# Side-chain requirements for a nanobody against a bacterial PDZ domain-containing protein

The site considered here, on a bacterial PDZ domain-containing protein, mixes nonpolar side chains with charges of both signs and exposed backbone. A binder must cover the nonpolar surface while finding partners for the polar groups that it removes from water. All structures and binding effects described below are computed predictions, not experimental measurements.

Target sequence: MTRALAVLVLLSVLTGADASQASTRWGWLGVRIRDLSEQEMNEISQKHGLREGFGALIVDVMKETPADAAGLKNGDLVVAFKNRPVVDTRALQRYVASASVGETVTLTVLRHDQGRRPVEVRIGPMPEAVAADRVAAEYGFLLREPEAQPEVGGARAPAGPPAIAVVLPKGRAEAAGLQVGDILVEINGKSVDTLEAVREALLGLSQPNPLSLVVRRDRQRLSFLLQDPQTP

Starting nanobody: EVQLVESGGGLVQPGGSLTLSCAASGFIVSDAFNAWYRQAPGKKRELVAGVDQDGDTNYMDSVKGRFTISRDNAKNSVYLQMNSLRAEDTAVYYCAAIDLGYFITWYWGQGTLVTVSS

Predicted structure:
Amino acid sequence: MTRALAVLVLLSVLTGADASQASTRWGWLGVRIRDLSEQEMNEISQKHGLREGFGALIVDVMKETPADAAGLKNGDLVVAFKNRPVVDTRALQRYVASASVGETVTLTVLRHDQGRRPVEVRIGPMPEAVAADRVAAEYGFLLREPEAQPEVGGARAPAGPPAIAVVLPKGRAEAAGLQVGDILVEINGKSVDTLEAVREALLGLSQPNPLSLVVRRDRQRLSFLLQDPQTP
Amino acid sequence: EVQLVESGGGLVQPGGSLTLSCAASGFIVSDAFNAWYRQAPGKKRELVAGVDQDGDTNYMDSVKGRFTISRDNAKNSVYLQMNSLRAEDTAVYYCAAIDLGYFITWYWGQGTLVTVSS
Repeated sequence: MTRALAVLVLLSVLTGADASQASTRWGWLGVRIRDLSEQEMNEISQKHGLREGFGALIVDVMKETPADAAGLKNGDLVVAFKNRPVVDTRALQRYVASASVGETVTLTVLRHDQGRRPVEVRIGPMPEAVAADRVAAEYGFLLREPEAQPEVGGARAPAGPPAIAVVLPKGRAEAAGLQVGDILVEINGKSVDTLEAVREALLGLSQPNPLSLVVRRDRQRLSFLLQDPQTP
Repeated sequence: EVQLVESGGGLVQPGGSLTLSCAASGFIVSDAFNAWYRQAPGKKRELVAGVDQDGDTNYMDSVKGRFTISRDNAKNSVYLQMNSLRAEDTAVYYCAAIDLGYFITWYWGQGTLVTVSS
């Protein structure tokens, strides 16, 4: 299983954006994708006459997204973006993130027993919460998800102080000693008191840069420096 | 459509062992960060153990050496082996799956109660 895709997706997003591009946002389809296994690659190669099976398999299409509107389906194997081959999920994520919001692109998919078919998709903006959470995941942590409010007639009510909900194994946050439950109070010298403020700060990072965090743990302020995840 | 169903909770004496199971449907466990959380009465939910897509694990300090998280891809299930149980381990245990793909999505089970008492 090729897990480097999460890192590559963030690299594609970060190389295509800076603080001045936050308002235009990176491109977005609204799908979950995974790589093919060796067996699946072999089966696809045999079935479709390709030398090797390639592509990004759609495992979920989120409702009310560009992918949903375009008629992409669970089980579609994306094999091309415009005329560029999609060899794996990293390639697709890079192409989508680098596409202009509002641009219509053609995806070529292999759909169950229908062969190759073109699907036109209008690229949407990546939601800010999604983009910020992906930046955090690259540094090896995830923020607390606010409790969902299914009938709220506006934005969700602000959650409490932004807390670390996950520290990923072998990531930069774990290496630095960040812990689940730490409450973020500063990012790169800027005070953060809400999840929205944390997300804004993460989206404003200039890359490559170490990420400087100040947290509150057991009523103490602790400082952490998370190394740039793109450094070998 | 995604469901995570925990089982294996119960009453156990201090020093005993339990194995919690989390069966997933509508979702492939090997595609996510899988975790066990617990919540004791009057306390906040806390991460107990996690395993990522590469099989790398982490644990909260108080359970290291006593608990082991594992995943069985053939059964699409995640397990928490709990050894040397203590009264402080009493809590409702929740299975979670976190898709780290194009956007972060959290899935939760409904919980299974573990009671450690003499």

Residues are numbered sequentially along each chain, without an antibody numbering scheme. Every mutation is made in the binder and judged against the baseline, the best design so far.

## Round 1: D52N/Y102F

In the starting binder, D52 of CDR2 forms a salt bridge with target R3, while Y102 of CDR3 touches target Q93 and hydrogen-bonds through its backbone to target R134. Under D52N/Y102F, the interface is predicted to become stronger, and both mutations enter the baseline.

The binder repositions, with N52 against target P169 and F102 among target Q93, A97, M126 and R134. Shedding a charge and a hydroxyl may suit these partly nonpolar surroundings, but this round cannot separate the two effects.

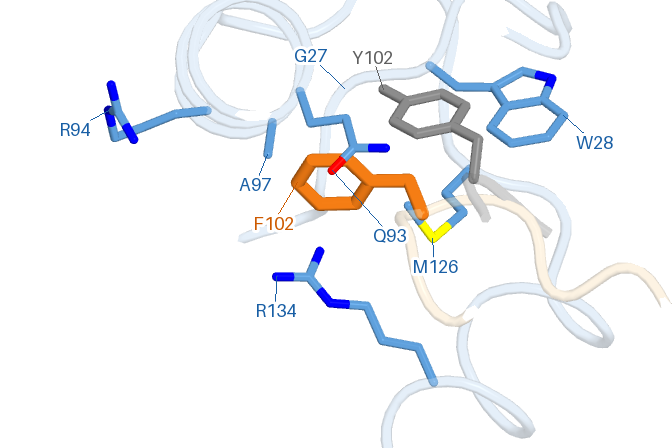
Y102F near target Q93, A97, M126 and R134, with the old side chain gray, the new one orange and target residues blue. Throughout, dashed lines are the polar contacts of just the one model drawn; the description keeps to bonds found in a majority of the models.

## Round 2: F102N

F102N substitutes a small amide for the ring lying against target Q93, A97, M126 and R134. In predicted binding, variant and baseline are equivalent, so F102 stays.

N102 hydrogen-bonds to target Q93 and the backbone of target V31. Binder D99 gains a salt bridge to target R32, and binder D31 is no longer close to the like charge of target D35. These polar gains plausibly offset the lost packing.

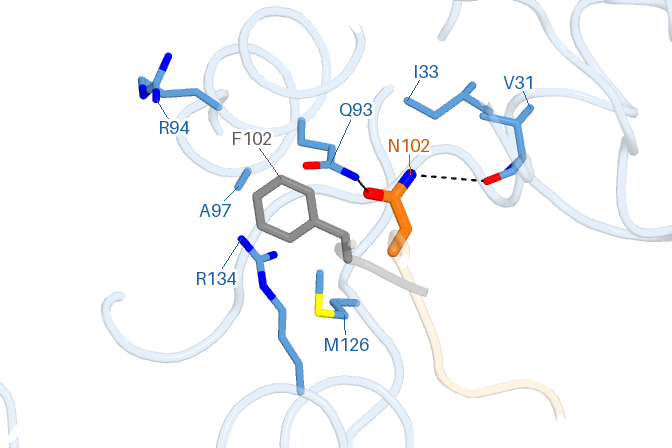
F102N with target V31, Q93, M126 and R134.

## Round 3: F102Y/F103Y

Hydroxyls are added to binder F102, with its contacts around target Q93 and M126, and to F103, which meets target W28, R32, M62 and V130. Against the target, the F102Y/F103Y variant is predicted to perform on par with the baseline, which is kept.

Y102 retains target Q93, A97 and R134, while Y103 rests on target W28 and M126. The loop apparently accommodates more polar rings by redistributing its contacts.

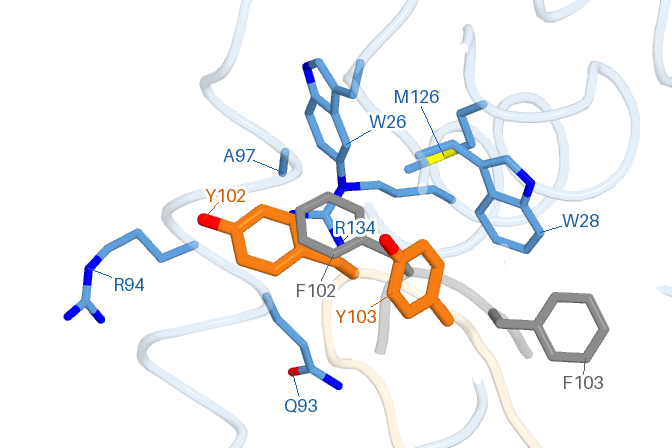
F102Y/F103Y with target W28, Q93, M126 and R134.

## Round 4: I28N/D56Q

Here I28N/D56Q is examined, altering an isoleucine that leans on target D35 and an aspartate that forms a salt bridge with target K170. Predicted binding is greatly diminished, and the pair is discarded.

N28 only grazes target D35, and Q56 lies against target P169 and K170 without the charge pairing. Lost packing, lost attraction or both could be responsible.

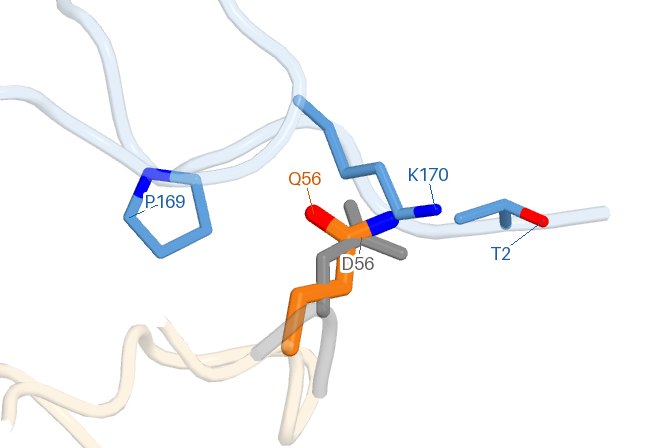
D56Q beside target P169 and K170.

## Round 5: F33L/T105N

Binder F33 in CDR1 covers target V166, L168 and P169, and binder T105 hydrogen-bonds to target R32. Between F33L/T105N and the baseline, a large predicted advantage goes to the baseline.

In an altered pose, L33 reaches only target P169, and N105 has no stable partner. Leucine may be too small to span the nonpolar patch, although the missing hydrogen bond could matter as much.

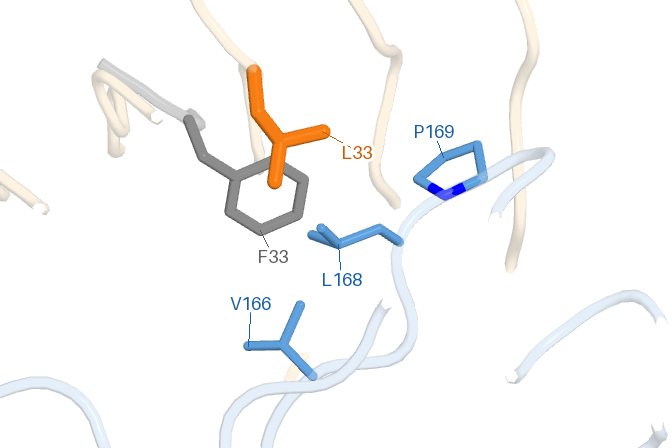
F33L against target V166, L168 and P169.

## Round 6: F102D/W106M

Two binder aromatics are replaced: F102, beside target Q93, A97, M126 and R134, and W106, on target L142, P146 and V166. Under F102D/W106M, the interface is expected to become neither stronger nor weaker, and the baseline stands.

The binder moves, D102 forms a salt bridge with target R134, and M106 keeps target P146 and V166. As in round 2, binder D99 pairs with target R32 and binder D31 leaves target D35. Better electrostatics may compensate for the smaller side chains.

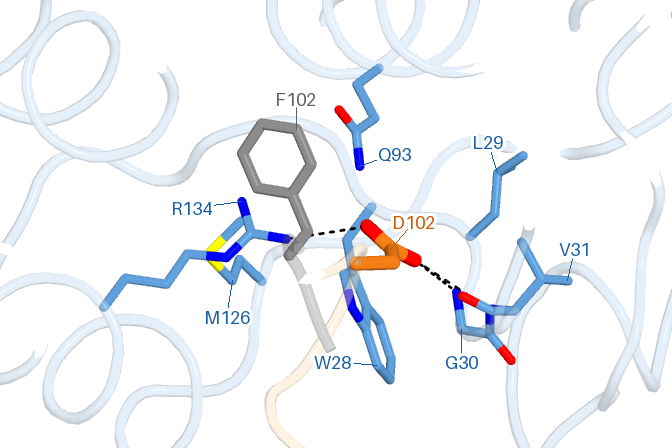
F102D with target W28, Q93, M126 and R134.

## Round 7: D31N

D31N neutralizes a CDR1 carboxylate that sits close to another, that of target D35. Compared with the baseline, the variant is predicted to bind more strongly, and it becomes the new baseline.

N31 both contacts target D35 and hydrogen-bonds to it. The amide is about the size of the carboxylate but can donate a hydrogen bond, so it probably turns a repulsion into an attraction.

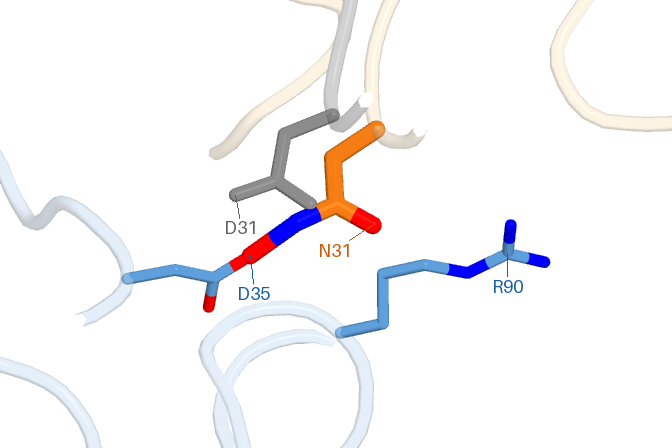
D31N with target D35 and R90.

## Round 8: G50Y/L100R

Binder G50 makes only slight contact with target P169, while L100 touches target L142 and hydrogen-bonds through its backbone to target R134. The G50Y/L100R variant is predicted to perform far worse against the target than the baseline and is dropped.

The variant cannot be placed reliably, so no contacts explain the result. A tyrosine may not fit where glycine stood, or the arginine may be repelled by target R134.

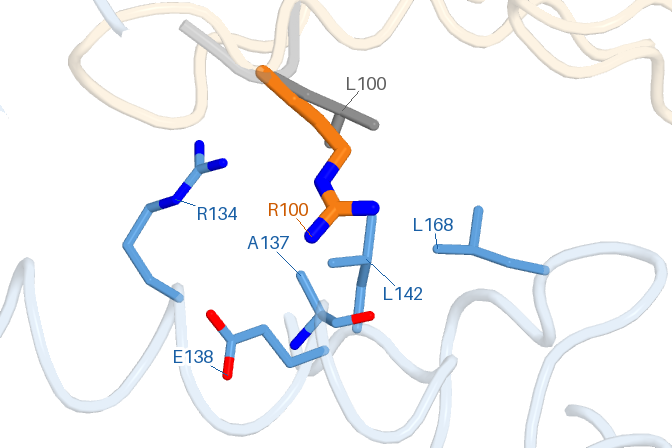
L100R, laid onto the earlier design's pose, with target R134, L142 and L168.

## Round 9: D56A

This round examines D56A alone, removing the binder carboxylate paired with target K170. Modelled binding is diminished, and D56 is retained.

A56 still touches target K170, and binder N52 gains a hydrogen bond to the backbone of target P169. Neither seems to replace the salt bridge, which suggests that the charge is useful, consistent with round 4.

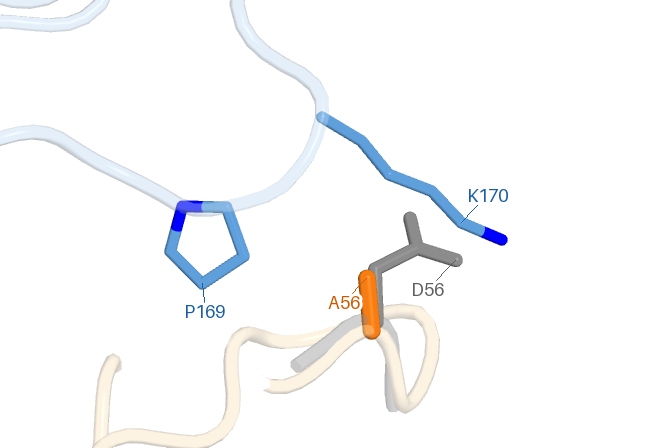
D56A beside target P169 and K170.

## Round 10: N58G

Binder N58 in CDR2 hydrogen-bonds to target E174 and the backbone of target V167, and rests on target P169. When N58G is set against the baseline, predicted binding favors the baseline by a wide margin.

G58 scarcely reaches target P169, and binder N52 also loses its packing there. The amide therefore appears to anchor this part of CDR2, though glycine's flexibility may add to the loss.

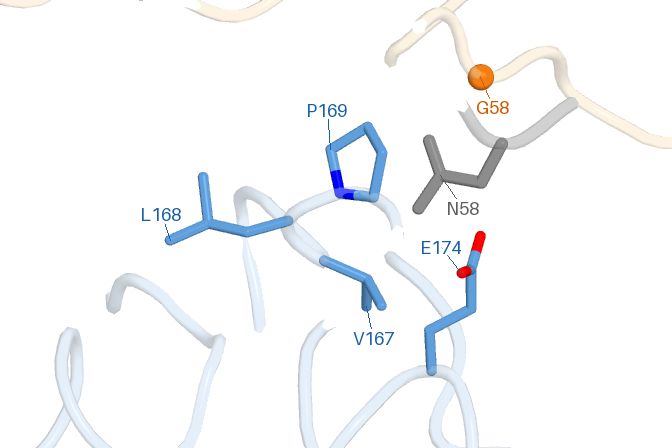
N58G with target V167, P169 and E174.

## Round 11: W106F

In the current baseline, binder W106 lies across target L142, R144, A165 and V166. With W106F, the computed interface becomes neither stronger nor weaker, so tryptophan remains.

F106 reaches the same residues, and binder I98 gains contact with target V166. A smaller ring seems sufficient to cover this surface.

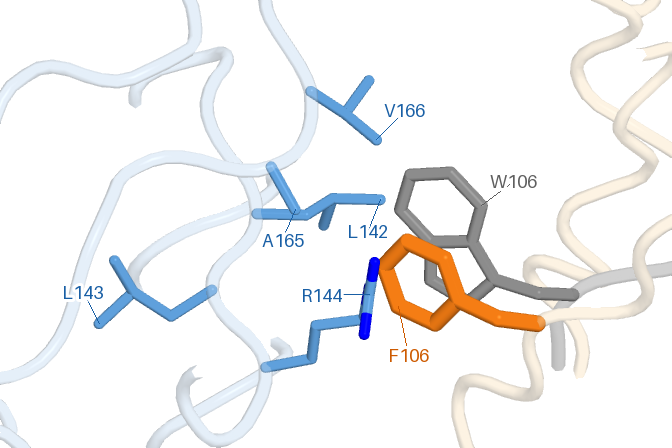
W106F against target L142, R144, A165 and V166.

## Round 12: F33Y/L100W

F33Y/L100W enlarges both the ring on target V166, L168 and P169 and the leucine next to target L142 and R134. Relative to the baseline, predicted binding is weaker, and neither mutation is kept.

Y33 preserves the ring's contacts, whereas W100 meets target A137 and L168, giving up target L142 and the backbone hydrogen bond. Binder I28 gains contact with target L36. The cost could come from burying the hydroxyl or from accommodating the bulky indole.

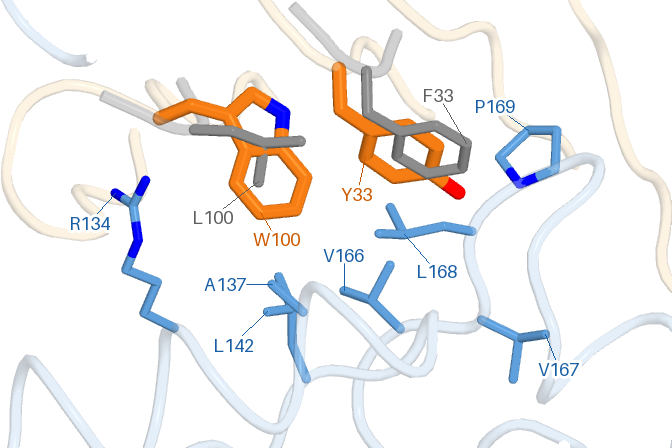
F33Y/L100W with target A137, L142, V166, L168 and P169.

## Round 13: F103P

F103P places proline in CDR3, where phenylalanine contacts target W28, R32, M62 and V130. Against the target, the variant is predicted to perform better than the baseline, and it is carried forward.

P103 keeps only target M62 and V130. Its neighbor F102 leaves target V31, I33 and V96, where it has come to lie, for target M126 and V130, and gains a backbone hydrogen bond to target W28. Proline restricts the backbone and may thereby favor a better-fitting loop shape.

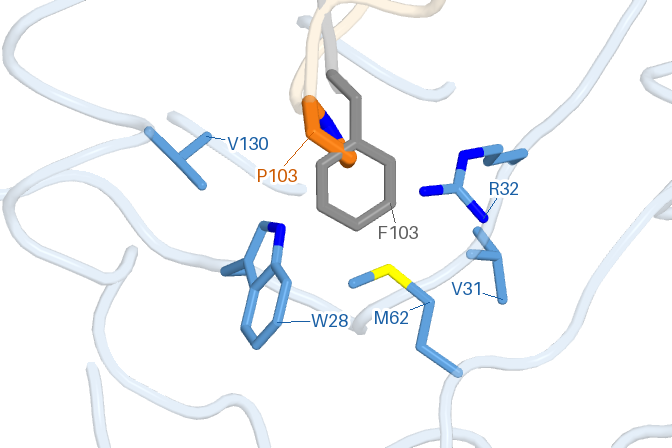
F103P with target W28, R32, M62 and V130.

## Round 14: N58Y

Here N58Y is examined, replacing the amide that sits on target P169 and links the backbone of target V167 with target E174. Expected binding is sharply diminished, and N58 stays.

Despite its size, Y58 merely brushes target V167, P169 and V180. Glycine and tyrosine both forfeit the hydrogen bonds, suggesting that this position depends on asparagine's length and polar geometry.

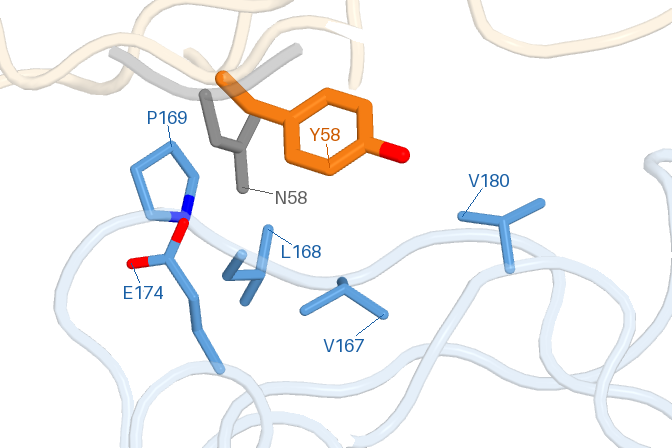
N58Y with target V167, P169, E174 and V180.

## Round 15: F102Y

Binder F102 now contacts target M126, V130 and R134, with its backbone hydrogen-bonded to target W28. F102Y against the baseline is a tie in predicted binding, leaving the baseline unchanged.

Y102 keeps these contacts and adds target Q93, so the hydroxyl appears to matter little. This hints that D52N drives the gain in round 1, although the surrounding loop has since changed.

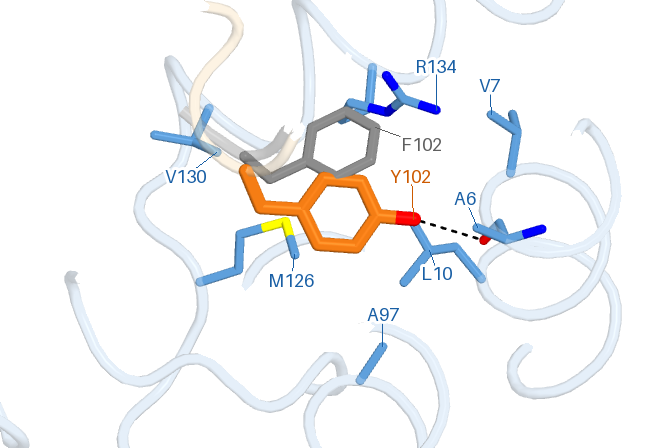
F102Y with target M126, V130 and R134.

## The resulting design and what the target favors

The best design carries D31N/D52N/Y102F/F103P. It is predicted to bind far better than the starting nanobody, with a confidently modelled interface.

Final sequence: EVQLVESGGGLVQPGGSLTLSCAASGFIVSNAFNAWYRQAPGKKRELVAGVNQDGDTNYMDSVKGRFTISRDNAKNSVYLQMNSLRAEDTAVYYCAAIDLGFPITWYWGQGTLVTVSS

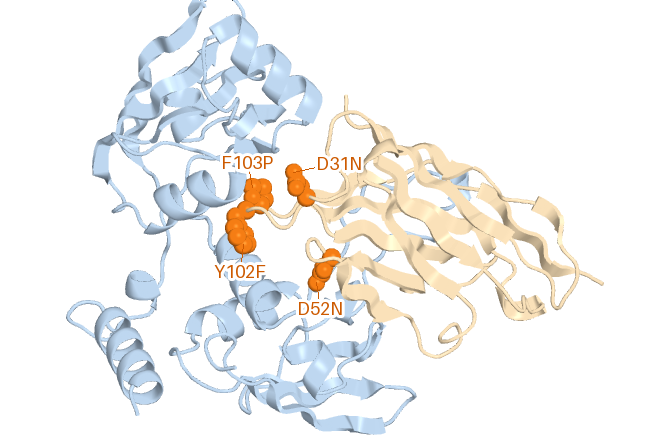
The final complex, with the target pale blue, the binder pale orange and side chains that differ from the start as orange spheres.

The predictions favor a binder that is closely matched to the target segment from V166 to E174. The clearest preference is for asparagine at binder position 58, which reaches both backbone and side-chain partners. Aspartate is favored at binder position 56 near target K170, although the final model shows packing there without the salt bridge. Binder N52 and F33 flank target P169, and binder I28, L100 and T105 extend the interface, but each is tested only alongside another mutation.

Elsewhere in the binder, the predictions favor a neutral hydrogen-bond donor at 31, facing target D35, and proline at 103. Position 106 accepts a smaller nonpolar side chain, and 102 tolerates both aromatic and polar ones. They argue against placing an acid beside target D35, neutralizing binder D56, or exchanging binder N58 for glycine or a large ring. Less certainly, they also discourage added bulk at binder positions 50 and 100.